Side-chain replacements in a minibinder against an ArnR1-like winged helix-turn-helix domain

The starting design was a 94-residue helical minibinder set against an ArnR1-like winged helix-turn-helix domain-containing protein from a Candidatus Bathyarchaeota archaeon. All structures and binding outcomes here were computed, with no affinity measurements behind them.

Target: MAFERKFQLVKAVLLKLEKKPMRWTPLLKAMIQECGSPPRLYYTLKFLEKNGFAEKILIKDKPHWNITPKGRELLKALLFDAKN

Starting binder: SARKTLHEFRRAAIKELVGKQARRLGDPKYARLNAAVHKALNEVDMTSAQFARLIALIDAVFEDPKNNAEPLRQLLEFIAELLRNRTPLAAASQ

Folding the sequences together gives this model.
Amino acid sequence: MAFERKFQLVKAVLLKLEKKPMRWTPLLKAMIQECGSPPRLYYTLKFLEKNGFAEKILIKDKPHWNITPKGRELLKALLFDAKN
Amino acid sequence: SARKTLHEFRRAAIKELVGKQARRLGDPKYARLNAAVHKALNEVDMTSAQFARLIALIDAVFEDPKNNAEPLRQLLEFIAELLRNRTPLAAASQ
Repeated sequence: MAFERKFQLVKAVLLKLEKKPMRWTPLLKAMIQECGSPPRLYYTLKFLEKNGFAEKILIKDKPHWNITPKGRELLKALLFDAKN
Repeated sequence: SARKTLHEFRRAAIKELVGKQARRLGDPKYARLNAAVHKALNEVDMTSAQFARLIALIDAVFEDPKNNAEPLRQLLEFIAELLRNRTPLAAASQ
């Protein structure tokens, strides 16, 4: 299910970013088994950015993907919803 | 709140999923379907299982648009059941 996988990928991406901001290449390496392709990860990140769940920030002048406070709220809801 | 944020996420995801497909296909029945799905999203506080089933039925409808009468019927019936048996989302959140 293409769309069901997209929703599962959102949770997985937010779990990685919860730990620390990540540059693209380390994030892709961490996610390749779940996302299956670089474009799927990229468009998931753009969806998260568009809706305020993720952002790009500069750390030592290098762009990193980062979870936002709203993204942490979404992640909490997704983890609770899975248990119940 | 986390529950409000979850509903925002679900609406945004479905807008991408159904809205794009309905516009692409152009048949008025898909515009009506999109409206029915969003009515359920706005009025029903869906469980995880209910949302997952909604997504699975939507996927089935758009998997083969030329032969989707049964998935479409099942989806519309499911939406009607959600609305009949709903815990009012708008009343709970206001």

The binder's first helix lay across the target, with its Phe9 among target Phe7, Val10, Phe47, Phe53 and Leu74. Binder Thr5 hydrogen-bonded to target Glu73, binder Glu8 paired with target Lys70, and binder Arg3 and Arg10 formed salt bridges to target Asp81. The third helix met the target's N-terminal end around Phe3. Each mutant was built on, and compared with, the best design so far, called the parent.

With Ala2→Leu + Leu6→Asn, both in the first helix, the predicted result was an improvement in binding. Binder Ala2 had reached only target Ala77, whereas leucine also covered target Glu73 and Lys76. Asn6 stayed against target Ala77 and added a hydrogen bond to target Asp81, although binder Arg3 lost its salt bridge there. Either the wider coverage or the new polar contact may have helped. This mutant became the parent.

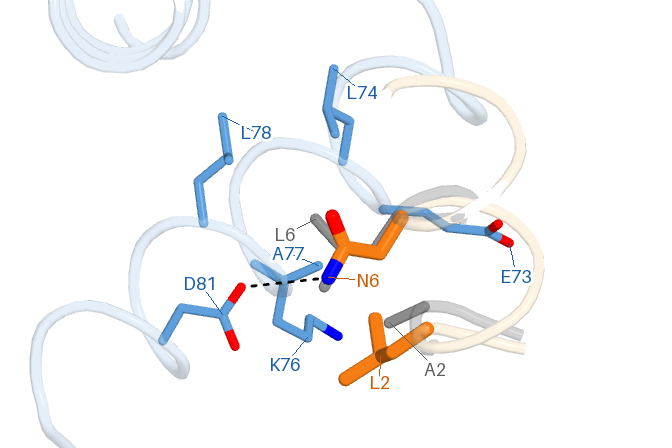
Ala2→Leu + Leu6→Asn near target Glu73, Lys76, Ala77 and Asp81, with old side chains gray, new ones orange and target residues blue. These views use one predicted model apiece and draw its polar contacts as dashes; the text goes by what most predictions agree on, which may be fewer bonds.

Thr5→Lys + Glu63→Leu was assessed, and it badly underperformed the parent in the model. No reliable bound arrangement emerged. Binder Thr5 had rested against target Glu73 and Leu74, while binder Glu63, in the third helix, had no stable partner. A long, charged lysine may have suited the threonine's site poorly, but the replacements were not separated.

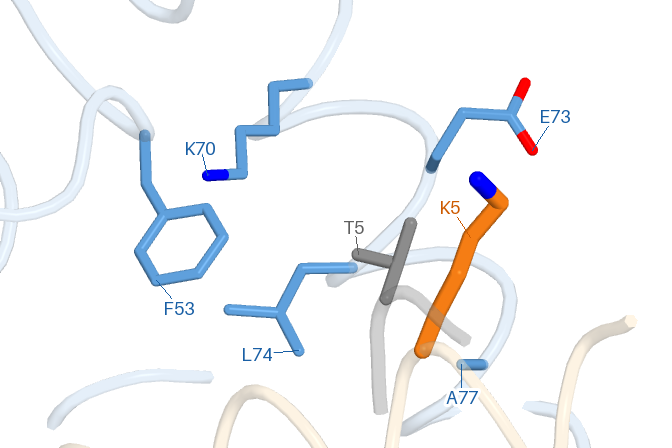
Thr5→Lys beside target Lys70, Glu73 and Leu74.

Under Phe9→Tyr + Ala13→Leu, predicted engagement was severely impaired. Tyr9 lost target Phe7 and reached target Leu78, while position 13 shifted from target Lys6 to Phe7 and Phe47. Binder Glu16 traded its salt bridge with target Lys6 for one with Lys50. A hydroxyl in the hydrophobic patch, or extra bulk beside it, may have displaced the helix.

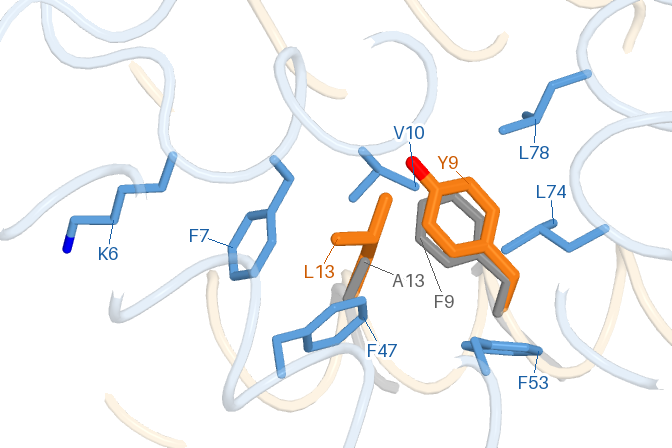
Phe9→Tyr + Ala13→Leu among target Phe7, Val10, Phe47, Phe53 and Leu74.

Computed binding by the Ile55→Glu + Asp59→Glu mutant surpassed that of the parent. In the third helix, Glu55 kept the isoleucine's contacts with target Phe3 and Phe7. Asp59 had touched only target Phe3; the longer glutamate also met target Met1 and hydrogen-bonded to the backbone of target Ala2 and Phe3. A carboxylate suits the exposed amides at the start of a helix, which may have helped offset binder Arg10 losing target Phe7 and Asp81. Both replacements were carried forward.

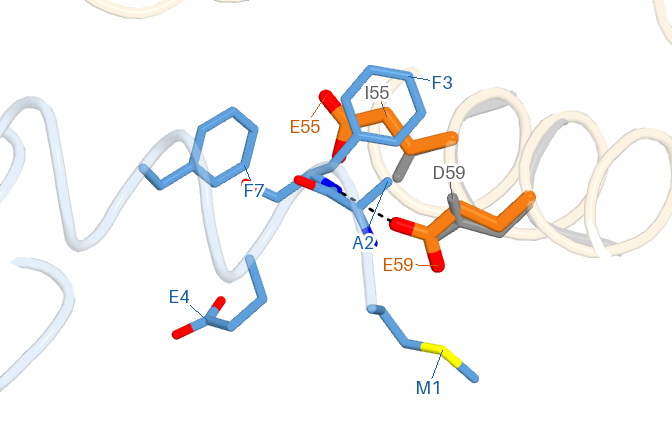
Ile55→Glu + Asp59→Glu beside target Met1, Ala2, Phe3 and Phe7.

As for Glu16→Ser + Glu55→Asp, the binder was predicted to bind far more loosely. Binder Glu16 had paired with target Lys6 and leaned on Phe47, and serine did neither. Asp55 only grazed target Phe3, and binder Glu59 lost its backbone hydrogen bonds. Both new side chains seemed too short.

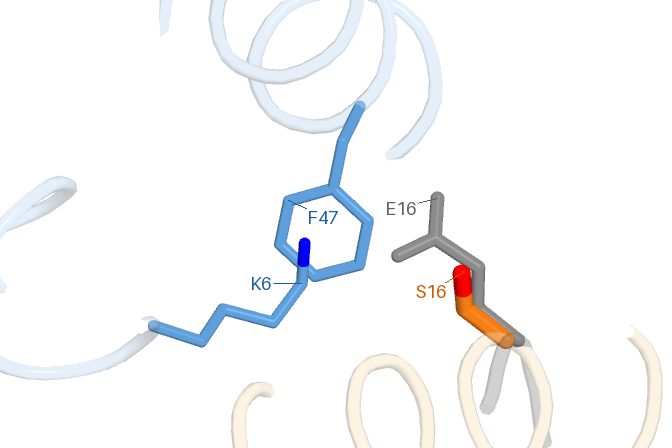
Glu16→Ser near target Lys6 and Phe47.

The binder with Glu8→Gln + Glu16→Pro was expected to bind much less avidly than the parent. Gln8 reduced the salt bridge with target Lys70 to a hydrogen bond, and Pro16 lost target Lys6 and Phe47. Besides the missing charges, proline may have distorted the first helix, since it cannot donate a backbone hydrogen bond.

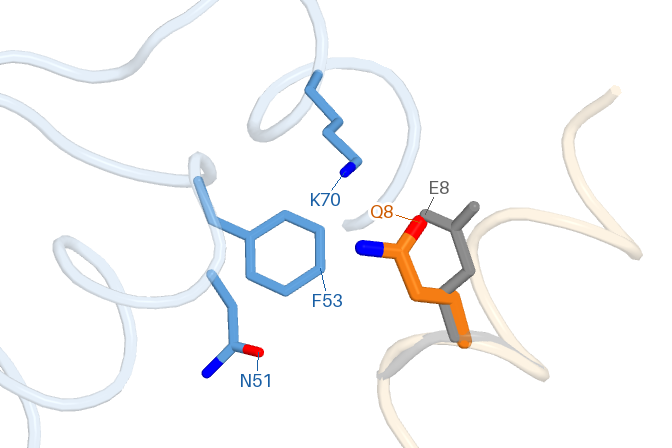
Glu8→Gln near target Asn51, Phe53 and Lys70.

For Glu8→Leu + Glu16→Val, the modelled result was a large loss of binding. Leu8 merely brushed target Phe53 and Lys70, and Val16 kept target Phe47 without pairing with Lys6. Hydrophobic side chains apparently could not stand in for acids facing these lysines.

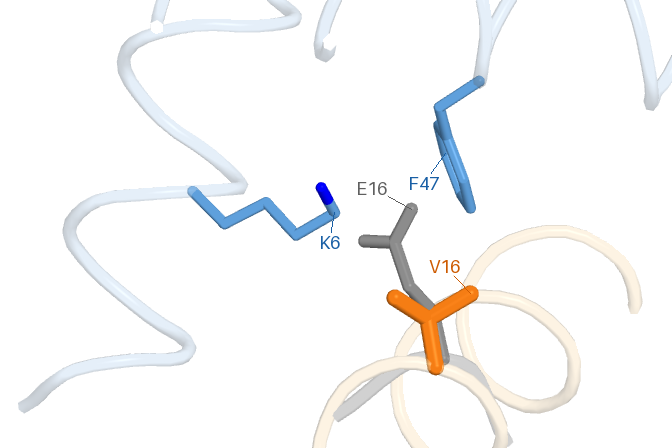
Glu16→Val near target Lys6 and Phe47.

On assessment, Ile14→Leu + Glu63→Asp fell far short of the parent in predicted binding. Leu14 met target Phe3 as isoleucine had, and Asp63, in place of an unpartnered glutamate, only skimmed target Met1. Binder Asn6 slipped off target Ala77, but the contacts did not explain so large a drop.

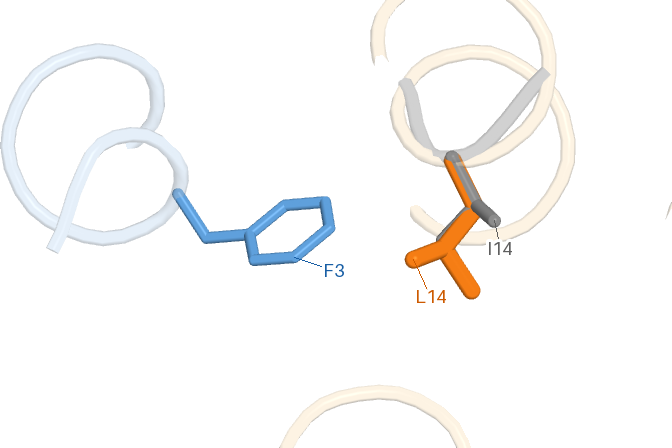
Ile14→Leu beside target Phe3.

With Glu8→Trp + Ile14→Leu, modelled engagement was badly impaired, and the binder could not be placed with confidence. Tryptophan removed the charge that had paired with target Lys70. However, Leu14, at the position facing target Phe3, was shared with the previous mutant, so the bulky ring could not be singled out.

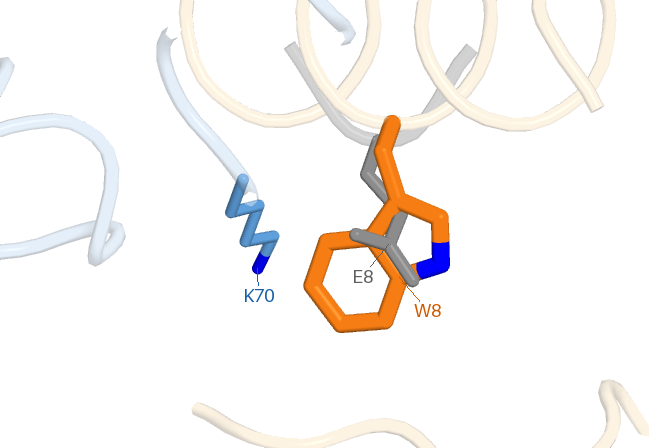
Glu8→Trp near target Lys70.

Predicted binding by the Ser1→Arg + Glu59→Arg mutant trailed the parent's by a wide margin. At the binder's N-terminus, where serine had scarcely reached target Glu73, arginine made a salt bridge. Arg59 kept only target Met1, losing Phe3 and the backbone hydrogen bonds. A positive charge probably suited the start of the target's helix poorly.

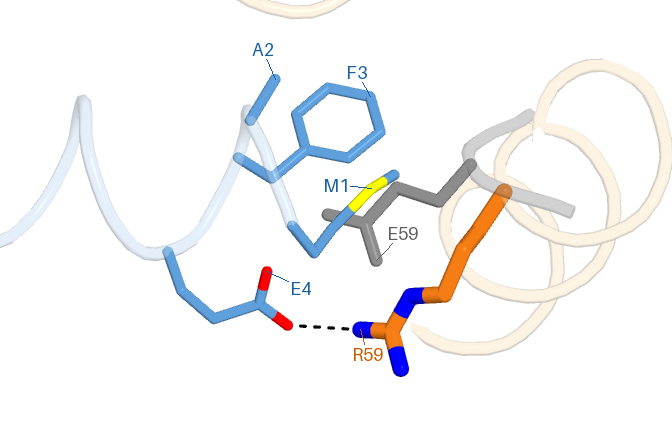
Glu59→Arg near target Met1, Ala2, Phe3 and Glu4.

In the case of Leu2→Phe + Glu16→Val, the computed hold on the target was much looser. Phe2 kept target Glu73 and Lys76 and added Ala77. Val16 again touched target Phe47 but gave up the salt bridge to target Lys6, the likelier cause of the drop.

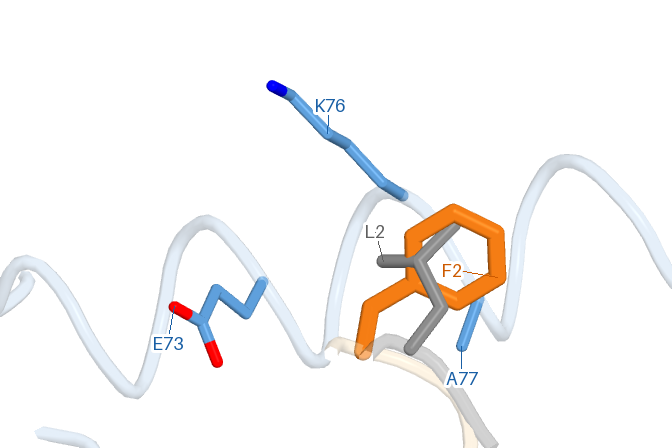
Leu2→Phe beside target Glu73, Lys76 and Ala77.

The Arg10→Ser + Glu59→Ala mutant was expected to bind far less avidly than the parent, and its placement was uncertain. Binder Arg10 had only grazed target Phe7, whereas binder Glu59 had engaged the target's N-terminal residues through a carboxylate that alanine lacks. That made position 59 the stronger suspect.

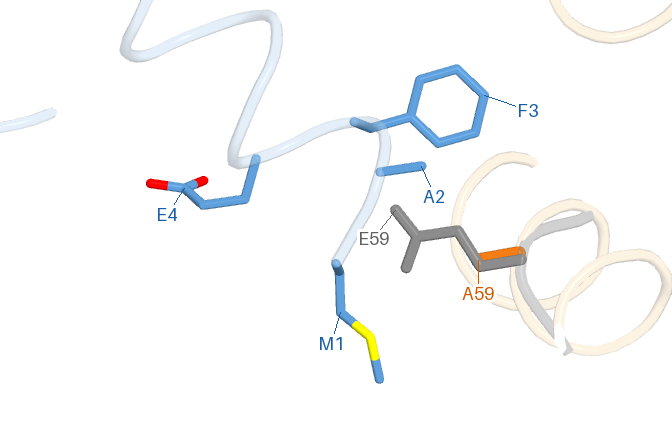
Glu59→Ala near target Met1, Ala2, Phe3 and Glu4, with the mutant laid onto the parent's pose.

Introducing Glu8→Pro + Glu59→Arg gave a steep predicted loss of binding, with no dependable model of the complex. The mutant lacked the acids that had faced target Lys70 and the target's N-terminal backbone, and the proline may also have bent the first helix.

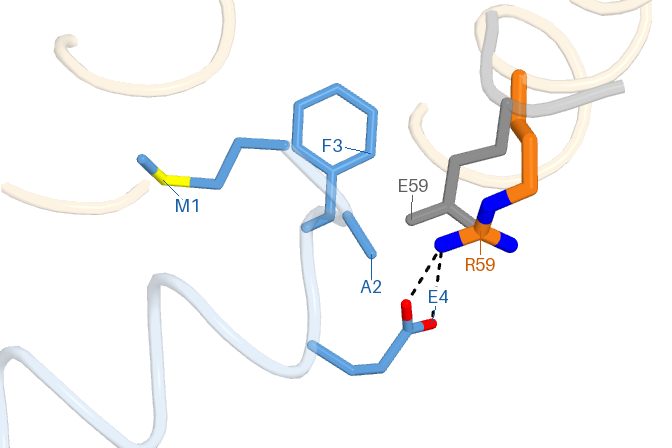
Glu59→Arg beside target Met1, Ala2, Phe3 and Glu4.

Thr5→Ile + Glu59→Asp was assessed and performed about like the parent in the model. Ile5 lost the hydrogen bond to target Glu73 but kept touching Glu73 and Leu74, adding target Phe53 and Lys70. Asp59 retained target Met1 and Phe3 without the backbone hydrogen bonds. Either those bonds were dispensable while an acid remained, or the isoleucine compensated. The parent was kept.

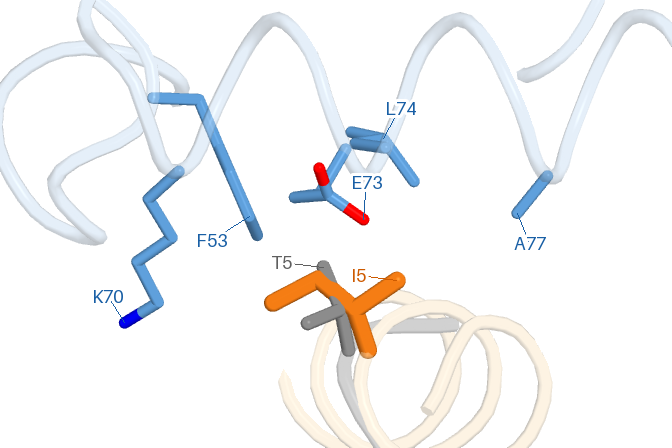
Thr5→Ile among target Phe53, Lys70, Glu73 and Leu74.

With Asn6→Tyr + Leu17→Tyr, predicted engagement was enhanced. Binder Asn6 had been resting on target Ala77; tyrosine spread over target Ala77, Leu78 and Asp81 and hydrogen-bonded to Asp81. Its ring and hydroxyl seemed well matched to a hydrophobic surface ending in an acid. Tyr17 added target Ala2 to the leucine's contact with Phe3, so either tyrosine could have contributed. This mutant became the parent.

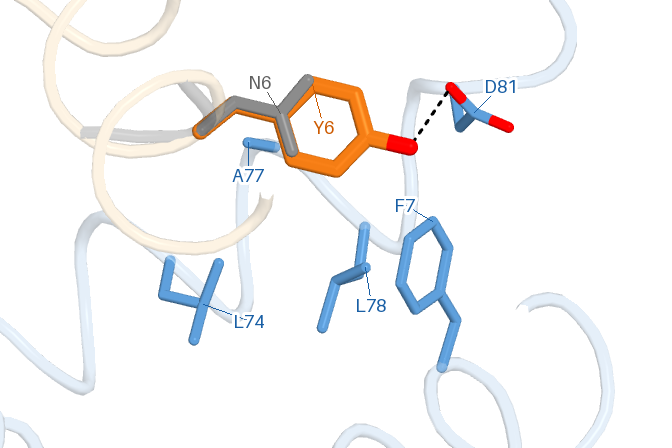
Asn6→Tyr beside target Ala77, Leu78 and Asp81.

Modelled binding by the Phe9→Met + Ala13→Gln mutant lagged far behind the parent's. Met9 lost target Val10, perhaps filling the patch less well than a ring. Gln13 pressed against target Lys6, Phe7 and Phe47, where alanine had made only faint contacts, and binder Glu16 lost target Lys6 and Phe47. Crowding at position 13 was again plausible.

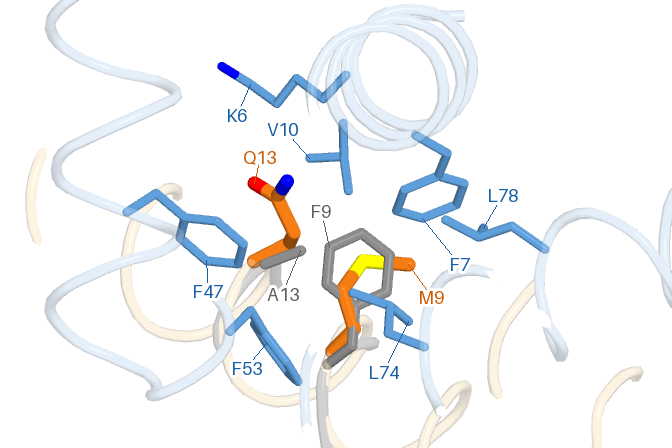
Phe9→Met + Ala13→Gln among target Lys6, Phe7, Val10 and Phe47.

As for Tyr6→Met + Glu55→His, the prediction was much looser binding. Met6 kept target Ala77 and Leu78 but lost Asp81 and its hydrogen bond. His55 added target Phe7 to the glutamate's contact with Phe3, yet binder Glu59 drew away from target Ala2. The missing hydroxyl or the missing acid could have been responsible.

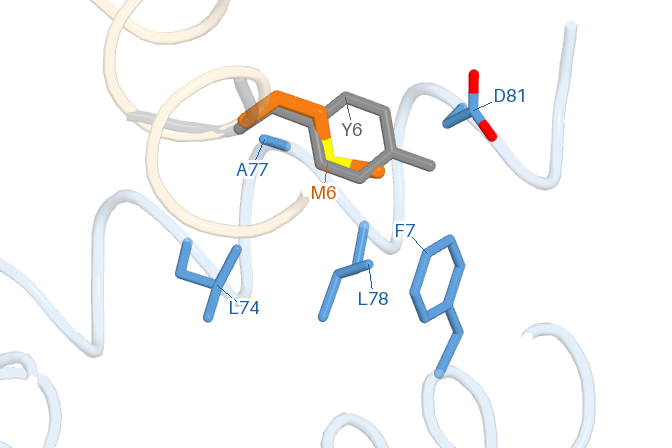
Tyr6→Met beside target Ala77, Leu78 and Asp81.

The binder with Ala12→Met + Glu16→Asp was expected to bind less avidly than the parent. Met12 extended alanine's contact with target Phe47 to Asn51 and Phe53, and Asp16 preserved the contacts with target Lys6 and Phe47. However, binder Thr5 and Tyr6 lost their hydrogen bonds to target Glu73 and Asp81, suggesting a shift of the helix.

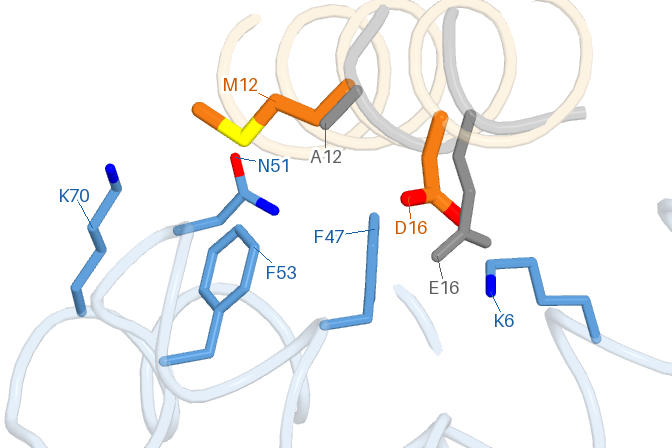
Ala12→Met + Glu16→Asp near target Lys6, Phe47, Asn51 and Phe53.

The best design overall was therefore the Asn6→Tyr + Leu17→Tyr mutant, which differed from the start by Ala2→Leu + Leu6→Tyr + Leu17→Tyr + Ile55→Glu + Asp59→Glu. It was predicted to bind far better than the starting design, and its interface was modelled with confidence.

Final binder: SLRKTYHEFRRAAIKEYVGKQARRLGDPKYARLNAAVHKALNEVDMTSAQFARLEALIEAVFEDPKNNAEPLRQLLEFIAELLRNRTPLAAASQ

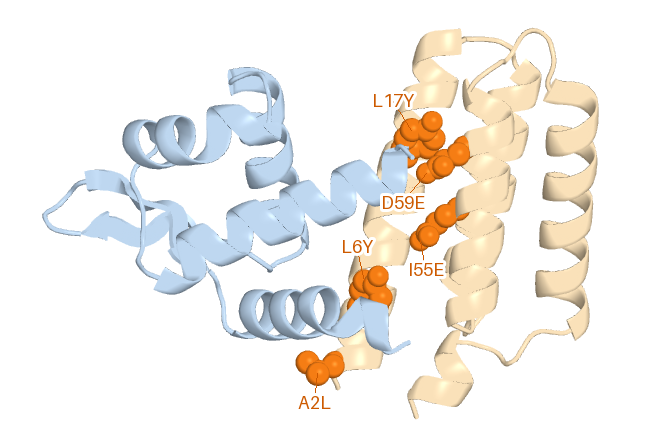
The final complex, with the target pale blue, the binder pale orange and side chains that differ from the start as orange spheres.

Because replacements came in pairs, the preferences at single positions remained inferences. The predictions favored phenylalanine at binder position 9, in the patch formed by target Phe7, Val10, Phe47, Phe53 and Leu74, with small alanines at 12 and 13. They favored binder Leu2 over target Glu73 and Lys76, threonine or possibly isoleucine at 5, and Tyr6 reaching target Asp81. Around target Phe3, they favored binder Ile14, Tyr17 and Glu55.

At the edges, the predictions favored acids: binder Glu8 facing target Lys70, binder Glu16 facing target Lys6, and glutamate or possibly aspartate at 59 by the target's N-terminus. They disfavored removing or reversing those charges, putting proline in the first helix, and adding bulk beside binder Phe9, even where the larger side chain touched more of the target.